The target is a flavodoxin-like domain-containing protein from Bacillales.

Target sequence: MKTLIVYASRTGNTERLANILYEKSLEAGNETDYVEVGDVHVQKLSSYEACIVVTYTWGSGDLPREMIPLFKAFERADLWRLVTGVAGTGDQCYPHYCGAVDRFRDMLHAKTDLAVTLKVELAPQQSDVEKCSLFIDKLIARKRILLSAH

Starting minibinder sequence: SEEEARRDIEILLQALLNESGMADVLTEEEKDELRAALREIAEEMKAESHKDLDLYIDLDGIMERAMAVMERVRARKEARQ

The predicted pose of the binder on its target:
Amino acid sequence: MKTLIVYASRTGNTERLANILYEKSLEAGNETDYVEVGDVHVQKLSSYEACIVVTYTWGSGDLPREMIPLFKAFERADLWRLVTGVAGTGDQCYPHYCGAVDRFRDMLHAKTDLAVTLKVELAPQQSDVEKCSLFIDKLIARKRILLSAH
Amino acid sequence: SEEEARRDIEILLQALLNESGMADVLTEEEKDELRAALREIAEEMKAESHKDLDLYIDLDGIMERAMAVMERVRARKEARQ
Repeated sequence: MKTLIVYASRTGNTERLANILYEKSLEAGNETDYVEVGDVHVQKLSSYEACIVVTYTWGSGDLPREMIPLFKAFERADLWRLVTGVAGTGDQCYPHYCGAVDRFRDMLHAKTDLAVTLKVELAPQQSDVEKCSLFIDKLIARKRILLSAH
Repeated sequence: SEEEARRDIEILLQALLNESGMADVLTEEEKDELRAALREIAEEMKAESHKDLDLYIDLDGIMERAMAVMERVRARKEARQ
């Protein structure tokens, strides 16, 4: 499955999560491109079979500034065949824990074939590694079912 | 939303029909029965969701449960022959 992973990170926790998802995607046999959001070519989103957005949350449940162009690109696109997943890091001490994940989830559910979301508190732990493996498995399973429906 | 849920049910129904080979032998009423069963399974699995890992619409899990329903429909059709 040709897969894009796009991430934004400020403190390294989100990049660590994205790296785990990248490793799990490769282990599952996906052809995986791995990019920071500032380097993404949004016109090429339709060339992928799946896309994983990995984000942190800013302020009180807001998108990181660097994620706004990607979010708007998805909102404007017709990507109903693209299988998507959203993962992110947050801190439960703040209101709207992982609110950026929720915002991407709701938008991608309307605009794409959303498969799975994952919220991680702070730095990923060993139990989060297992959830990342399941995340990739569900992404692949959704694509398989979509292909079976055609 | 309701539209998104309806889309997912139609994807599941078509995949179930294609994998079973039953698309040409089922009536519309039997297909509606399958749609209702798929909705019920999806509601059950949604209630079982984990707070950190949201398997948003676990189509693979729904398909596994739906195969038992498909086998019951197939058995009824064979019994009527």

All structures and binding outcomes here are computational predictions, and none comes from an assay.

## Design 1: E4R/Y56I

The E4R/Y56I variant's affinity for the target is estimated to be higher than that of the starting design. In the binder's first helix, R4 keeps the glutamate's contact with target H109 and adds a salt bridge to target D113, despite lying near the positive R142. At loop position 56, isoleucine rests against target L114 and A115, giving up the tyrosine's contacts with R105 and H109 and its backbone hydrogen bond to A115. Neither replacement can be credited alone, and both are carried forward.

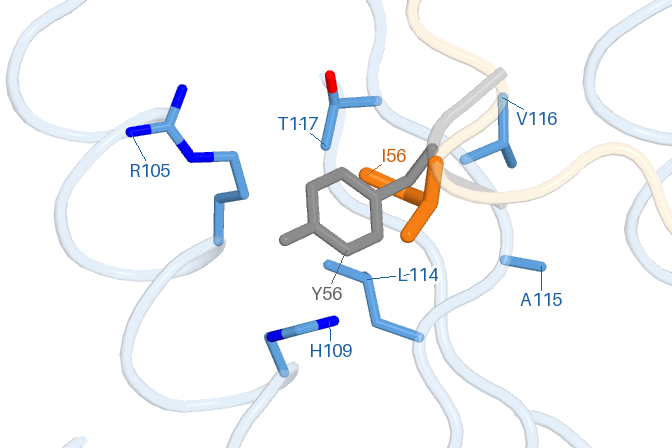
Y56I, with the old side chain in gray, the new one in orange, and target residues including R105, H109, L114 and A115 in blue. Here and below, any dashes link polar atoms that lie close in one sampled model; the text counts only contacts that most of the models share.

## Design 2: H50D

H50D is predicted to outperform the best design so far. The histidine, in a binder loop, has no lasting contact with the target, whereas aspartate forms a salt bridge with target K131. Binder D52 loses its own bridge to that lysine, so the gain may reflect a better-placed negative charge. H50D is kept.

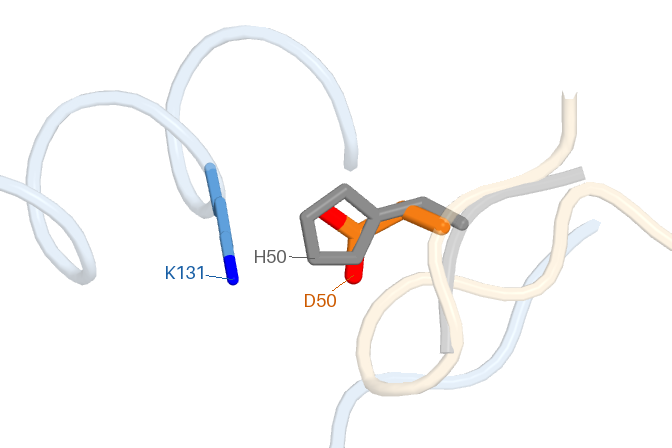
H50D beside target K131.

## Design 3: R7H

The prediction for R7H amounts to a neutral change. R7, in the binder's first helix, pairs with target D113 but also sits near the like-charged R142. Histidine makes no persistent contact. Losing an attraction and a repulsion together plausibly leaves the balance unchanged, and R7 stays.

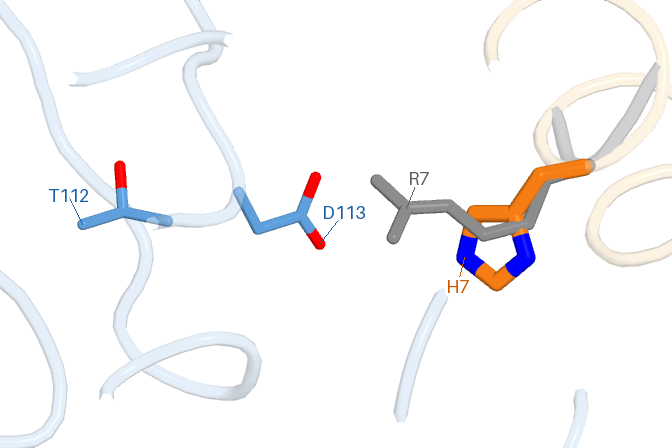
R7H with target T112 and D113.

## Design 4: R4N/E19L

For R4N/E19L, computed affinity is lower than for the best design so far. Asparagine still hydrogen-bonds to target H109, but this shorter, neutral side chain loses the packing there and the salt bridge to D113. Further along the binder's first helix, leucine cannot make the glutamate's hydrogen bond to target S148 and only grazes it. Either loss could matter, and neither replacement is kept.

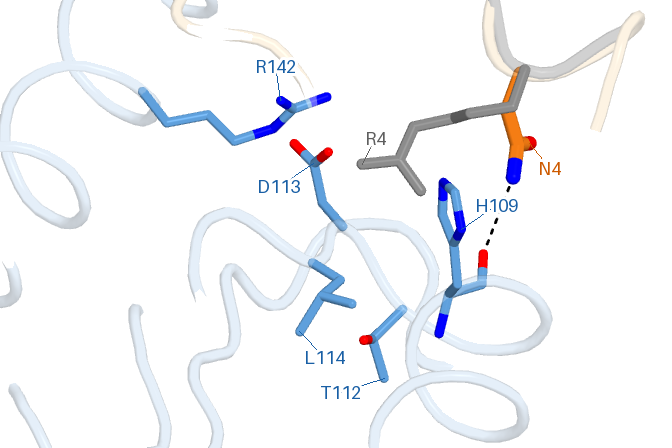
R4N near target H109, D113 and R142.

## Design 5: L53D

The L53D variant's affinity is estimated to be far lower than that of the best design so far. L53, on the binder's strand, nestles among target L118, K131, L134 and F135. Aspartate leaves this largely nonpolar patch, pairing with target K119 and approaching the negative D102. The pose shifts: binder D50 loses its salt bridge to target K131, and binder D52 its backbone hydrogen bond to target K119. Burying a charge is costly, and the leucine probably anchors the strand, so L53 stays.

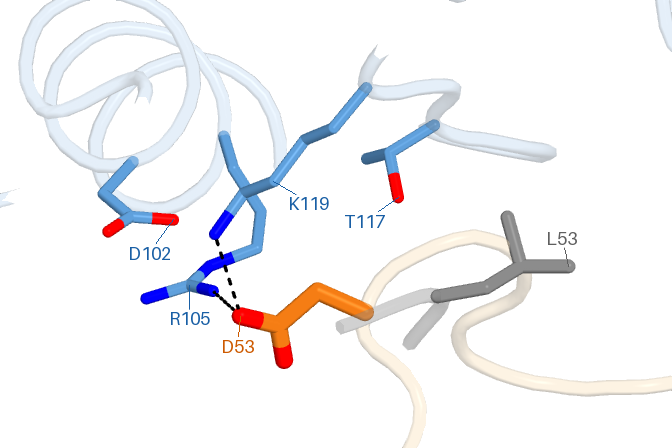
L53D, with the old binder laid onto the new pose, near target D102, R105, T117 and K119.

## Design 6: D8N

D8N is predicted to match the best design so far. In the binder's first helix, D8 forms a salt bridge with target R142 while lying close to the negative D113. Asparagine removes both charge interactions and hardly reaches R142. The effects may roughly cancel, and D8 is retained.

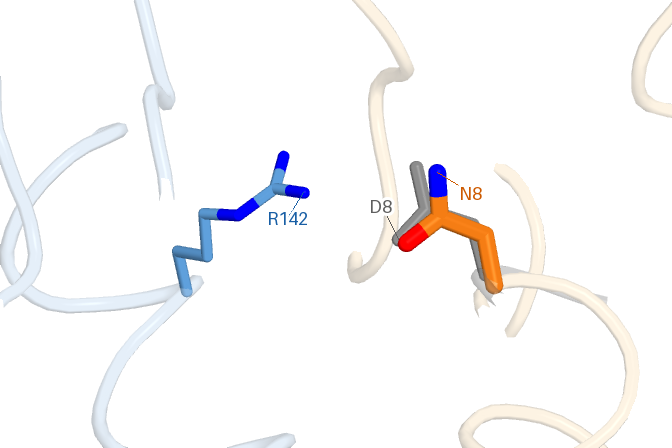
D8N beside target R142.

## Design 7: I56W

The prediction for I56W is a setback. Tryptophan spreads over target R105, H109 and L114 and restores the backbone hydrogen bond to A115, much like the original tyrosine. These added contacts do not explain the result. A bulky aromatic ring may fit this loop less comfortably, which would be consistent with design 1. I56 stays.

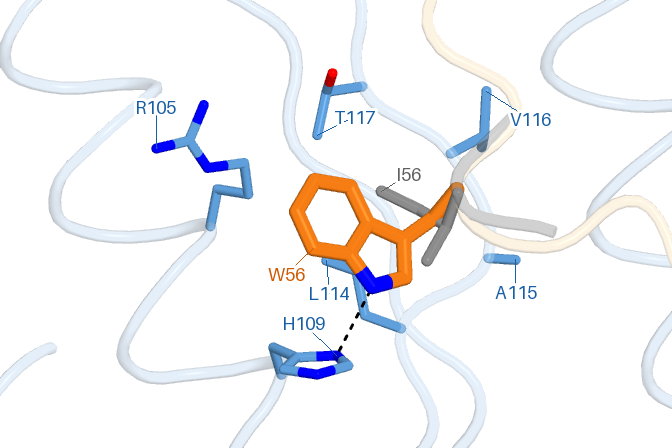
I56W among target R105, H109, L114 and A115.

## Design 8: D54N/I57Y

For D54N/I57Y, modelled affinity falls below that of the best design so far. On the binder's strand, N54 keeps the backbone hydrogen bond to target T117. In the following loop, I57 only brushes target R142, while Y57 hydrogen-bonds to it through the backbone. The contacts give no clear reason for the decline. The lost charge or the added bulk could be responsible, and both replacements are dropped.

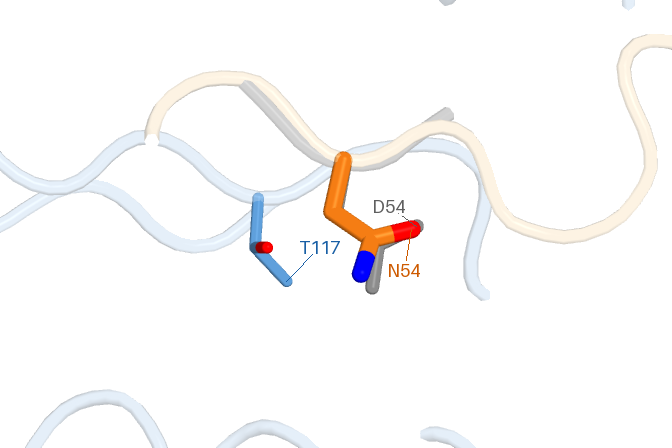
D54N beside target T117.

## Design 9: L59I

The L59I variant's affinity is estimated to be close to that of the best design so far. From the binder's third helix, either side chain lies against target R142 and I145. The two are similar in size and hydrophobicity, and this surface seems indifferent to where they branch. L59I is not carried forward.

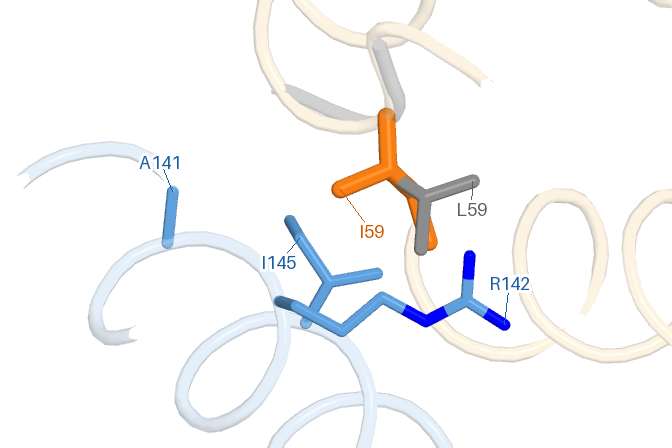
L59I with target A141, R142 and I145.

## Design 10: I57T

I57T is predicted to surpass the best design so far. Where isoleucine makes only glancing contact with target R142, the backbone of T57 forms a hydrogen bond to it. That bond also appears in designs 7 and 8, which fare worse, so it is unlikely to be the whole explanation. A small, polar side chain may simply suit a loop position with little to pack against. I57T is kept.

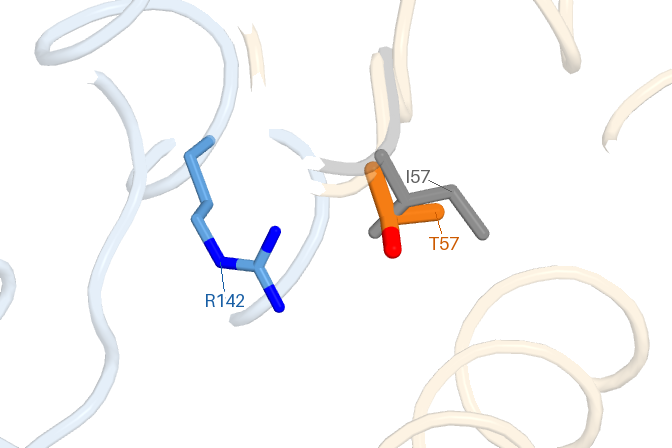
I57T beside target R142.

## Design 11: R4A/R7E

For R4A/R7E, the computed result is a step back. In the best design so far, binder R4 lies against target H109 and hydrogen-bonds to the backbone of H109 and T112. Alanine keeps only the packing. At binder position 7, glutamate loses the salt bridge to target D113 and finds no stable partner. R7H loses that bridge without evident cost, which points toward position 4, although a negative charge at 7 could also hurt. Both arginines stay.

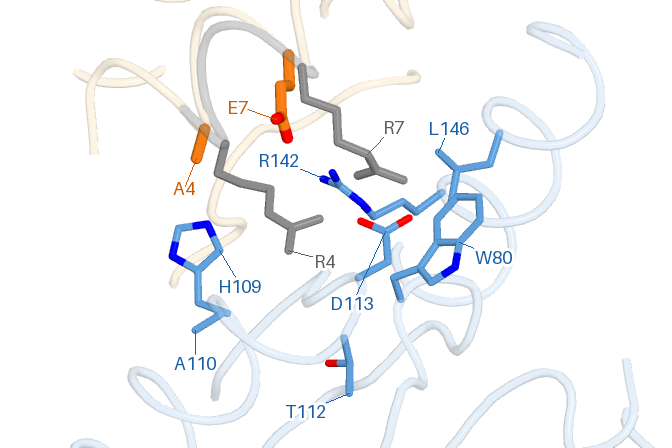
R4A/R7E near target H109, T112, D113 and R142.

## Design 12: K46F

With K46F, predicted affinity is lower than for the best design so far. Position 46 is in the binder's second helix, and neither side chain makes sustained contact with the target, so the interface offers no explanation. Trading a charged residue for an aromatic one might affect the binder's own fold. K46 is retained.

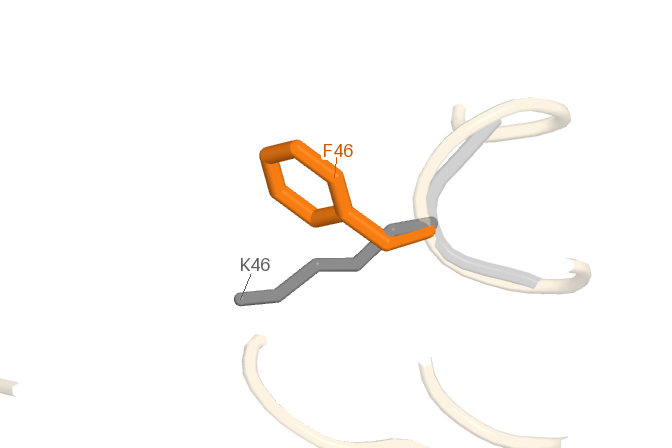
K46F, with no target residue close enough to be drawn.

## Design 13: D52Y

The D52Y variant is estimated to bind less tightly than the best design so far. This binder loop residue keeps its backbone hydrogen bond to target K119 and gains a hydrogen bond to Q92. Elsewhere, binder R7 loses its salt bridge to target D113, and binder N18 its hydrogen bond to the backbone of target A149. The ring may shift how the binder sits, or the negative charge near target K131 may be missed. D52 stays.

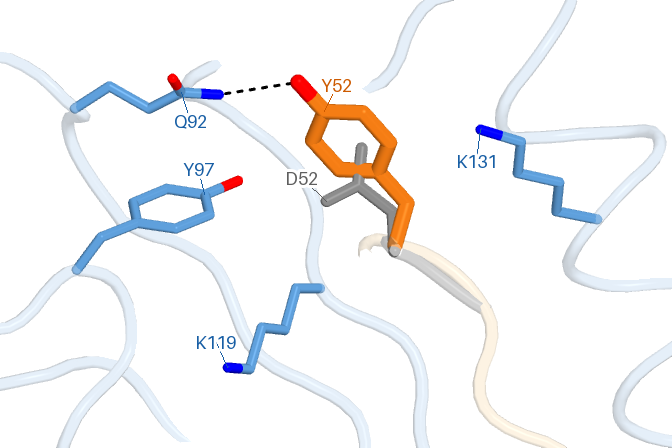
D52Y among target Q92, Y97, K119 and K131.

## Design 14: D60P

D60P is predicted to underperform the best design so far. In the binder's third helix, D60 touches target A141 and forms a salt bridge with K138. Proline keeps the A141 contact and reaches target I145, but gives up the bridge. It also lacks a backbone amide hydrogen and may strain the helix. Either cost could outweigh the extra packing, and D60 is retained.

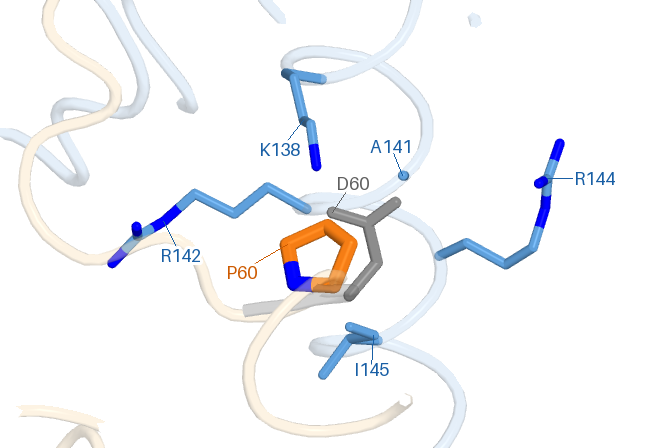
D60P near target K138, A141 and I145.

## Design 15: L59Y

The prediction for L59Y is an improvement. Like leucine, tyrosine rests on target R142 and I145. Its broad ring may cover them better than either leucine or isoleucine, since aromatic faces often pair well with arginine. Meanwhile, binder E19 settles against target S148, binder D8 loses its salt bridge to target R142, and binder R7 and D8 no longer sit close to like charges on the target. The benefit may therefore be partly indirect. L59Y is kept.

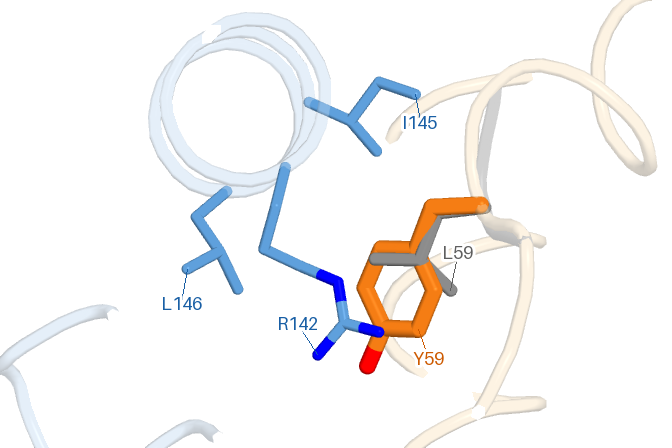
L59Y with target R142, I145 and L146.

## Design 16: R4S/D60Y

For R4S/D60Y, computed affinity is below that of the best design so far. Serine scarcely reaches target H109 and loses the arginine's hydrogen bonds to the target backbone. Tyrosine keeps the contact with target A141 but cannot form the salt bridge with K138. These losses echo designs 11 and 14, though their shares cannot be separated here. Neither replacement is kept.

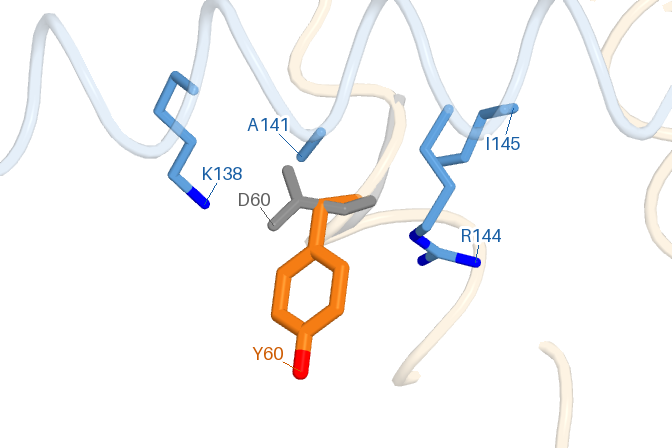
D60Y near target K138, A141, R144 and I145.

## The best design and what the predictions favor

The best design overall is design 15, which carries E4R/H50D/Y56I/I57T/L59Y. It is predicted to bind far better than the starting design, and its interface is modelled with confidence.

Final sequence: SEERARRDIEILLQALLNESGMADVLTEEEKDELRAALREIAEEMKAESDKDLDLITDYDGIMERAMAVMERVRARKEARQ

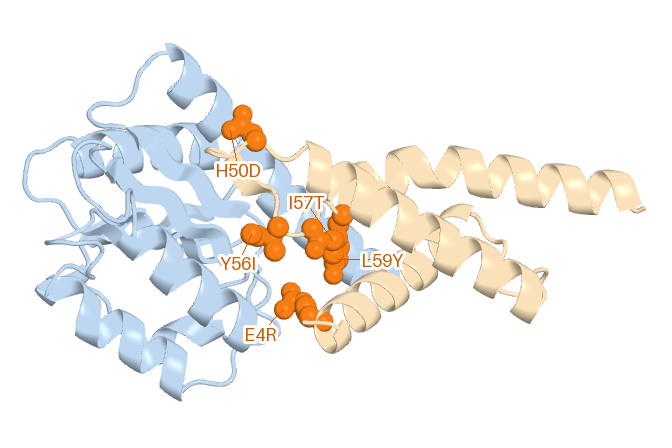
The whole final complex, with the target in pale blue, the binder in pale orange and the side chains that differ from the start as orange spheres.

The predictions favor a binder whose backbone at positions 52, 54 and 56 pairs with that of target K119, T117 and A115. Within this stretch, a hydrophobic side chain at 53 fits against target L118, L134 and F135, and placing aspartate there gives the largest predicted loss. In the adjoining loop, isoleucine is preferred to tryptophan at binder position 56, and threonine to isoleucine at 57. At binder position 59, tyrosine is favored over leucine or isoleucine against target R142 and I145.

Around these contacts, the favored binder has acidic residues at 50 and 52 facing target K131, and at 60 facing target K138. It also has arginine at 4 reaching the target backbone near H109, although that position only ever changes alongside another. Binder positions 7 and 8 tolerate histidine and asparagine, respectively.

The predictions argue against a negative charge at binder position 53, proline at 60, and the aromatic replacements tried at 46, 52 and 56. A larger side chain can add contacts with this target and still lower the predicted affinity.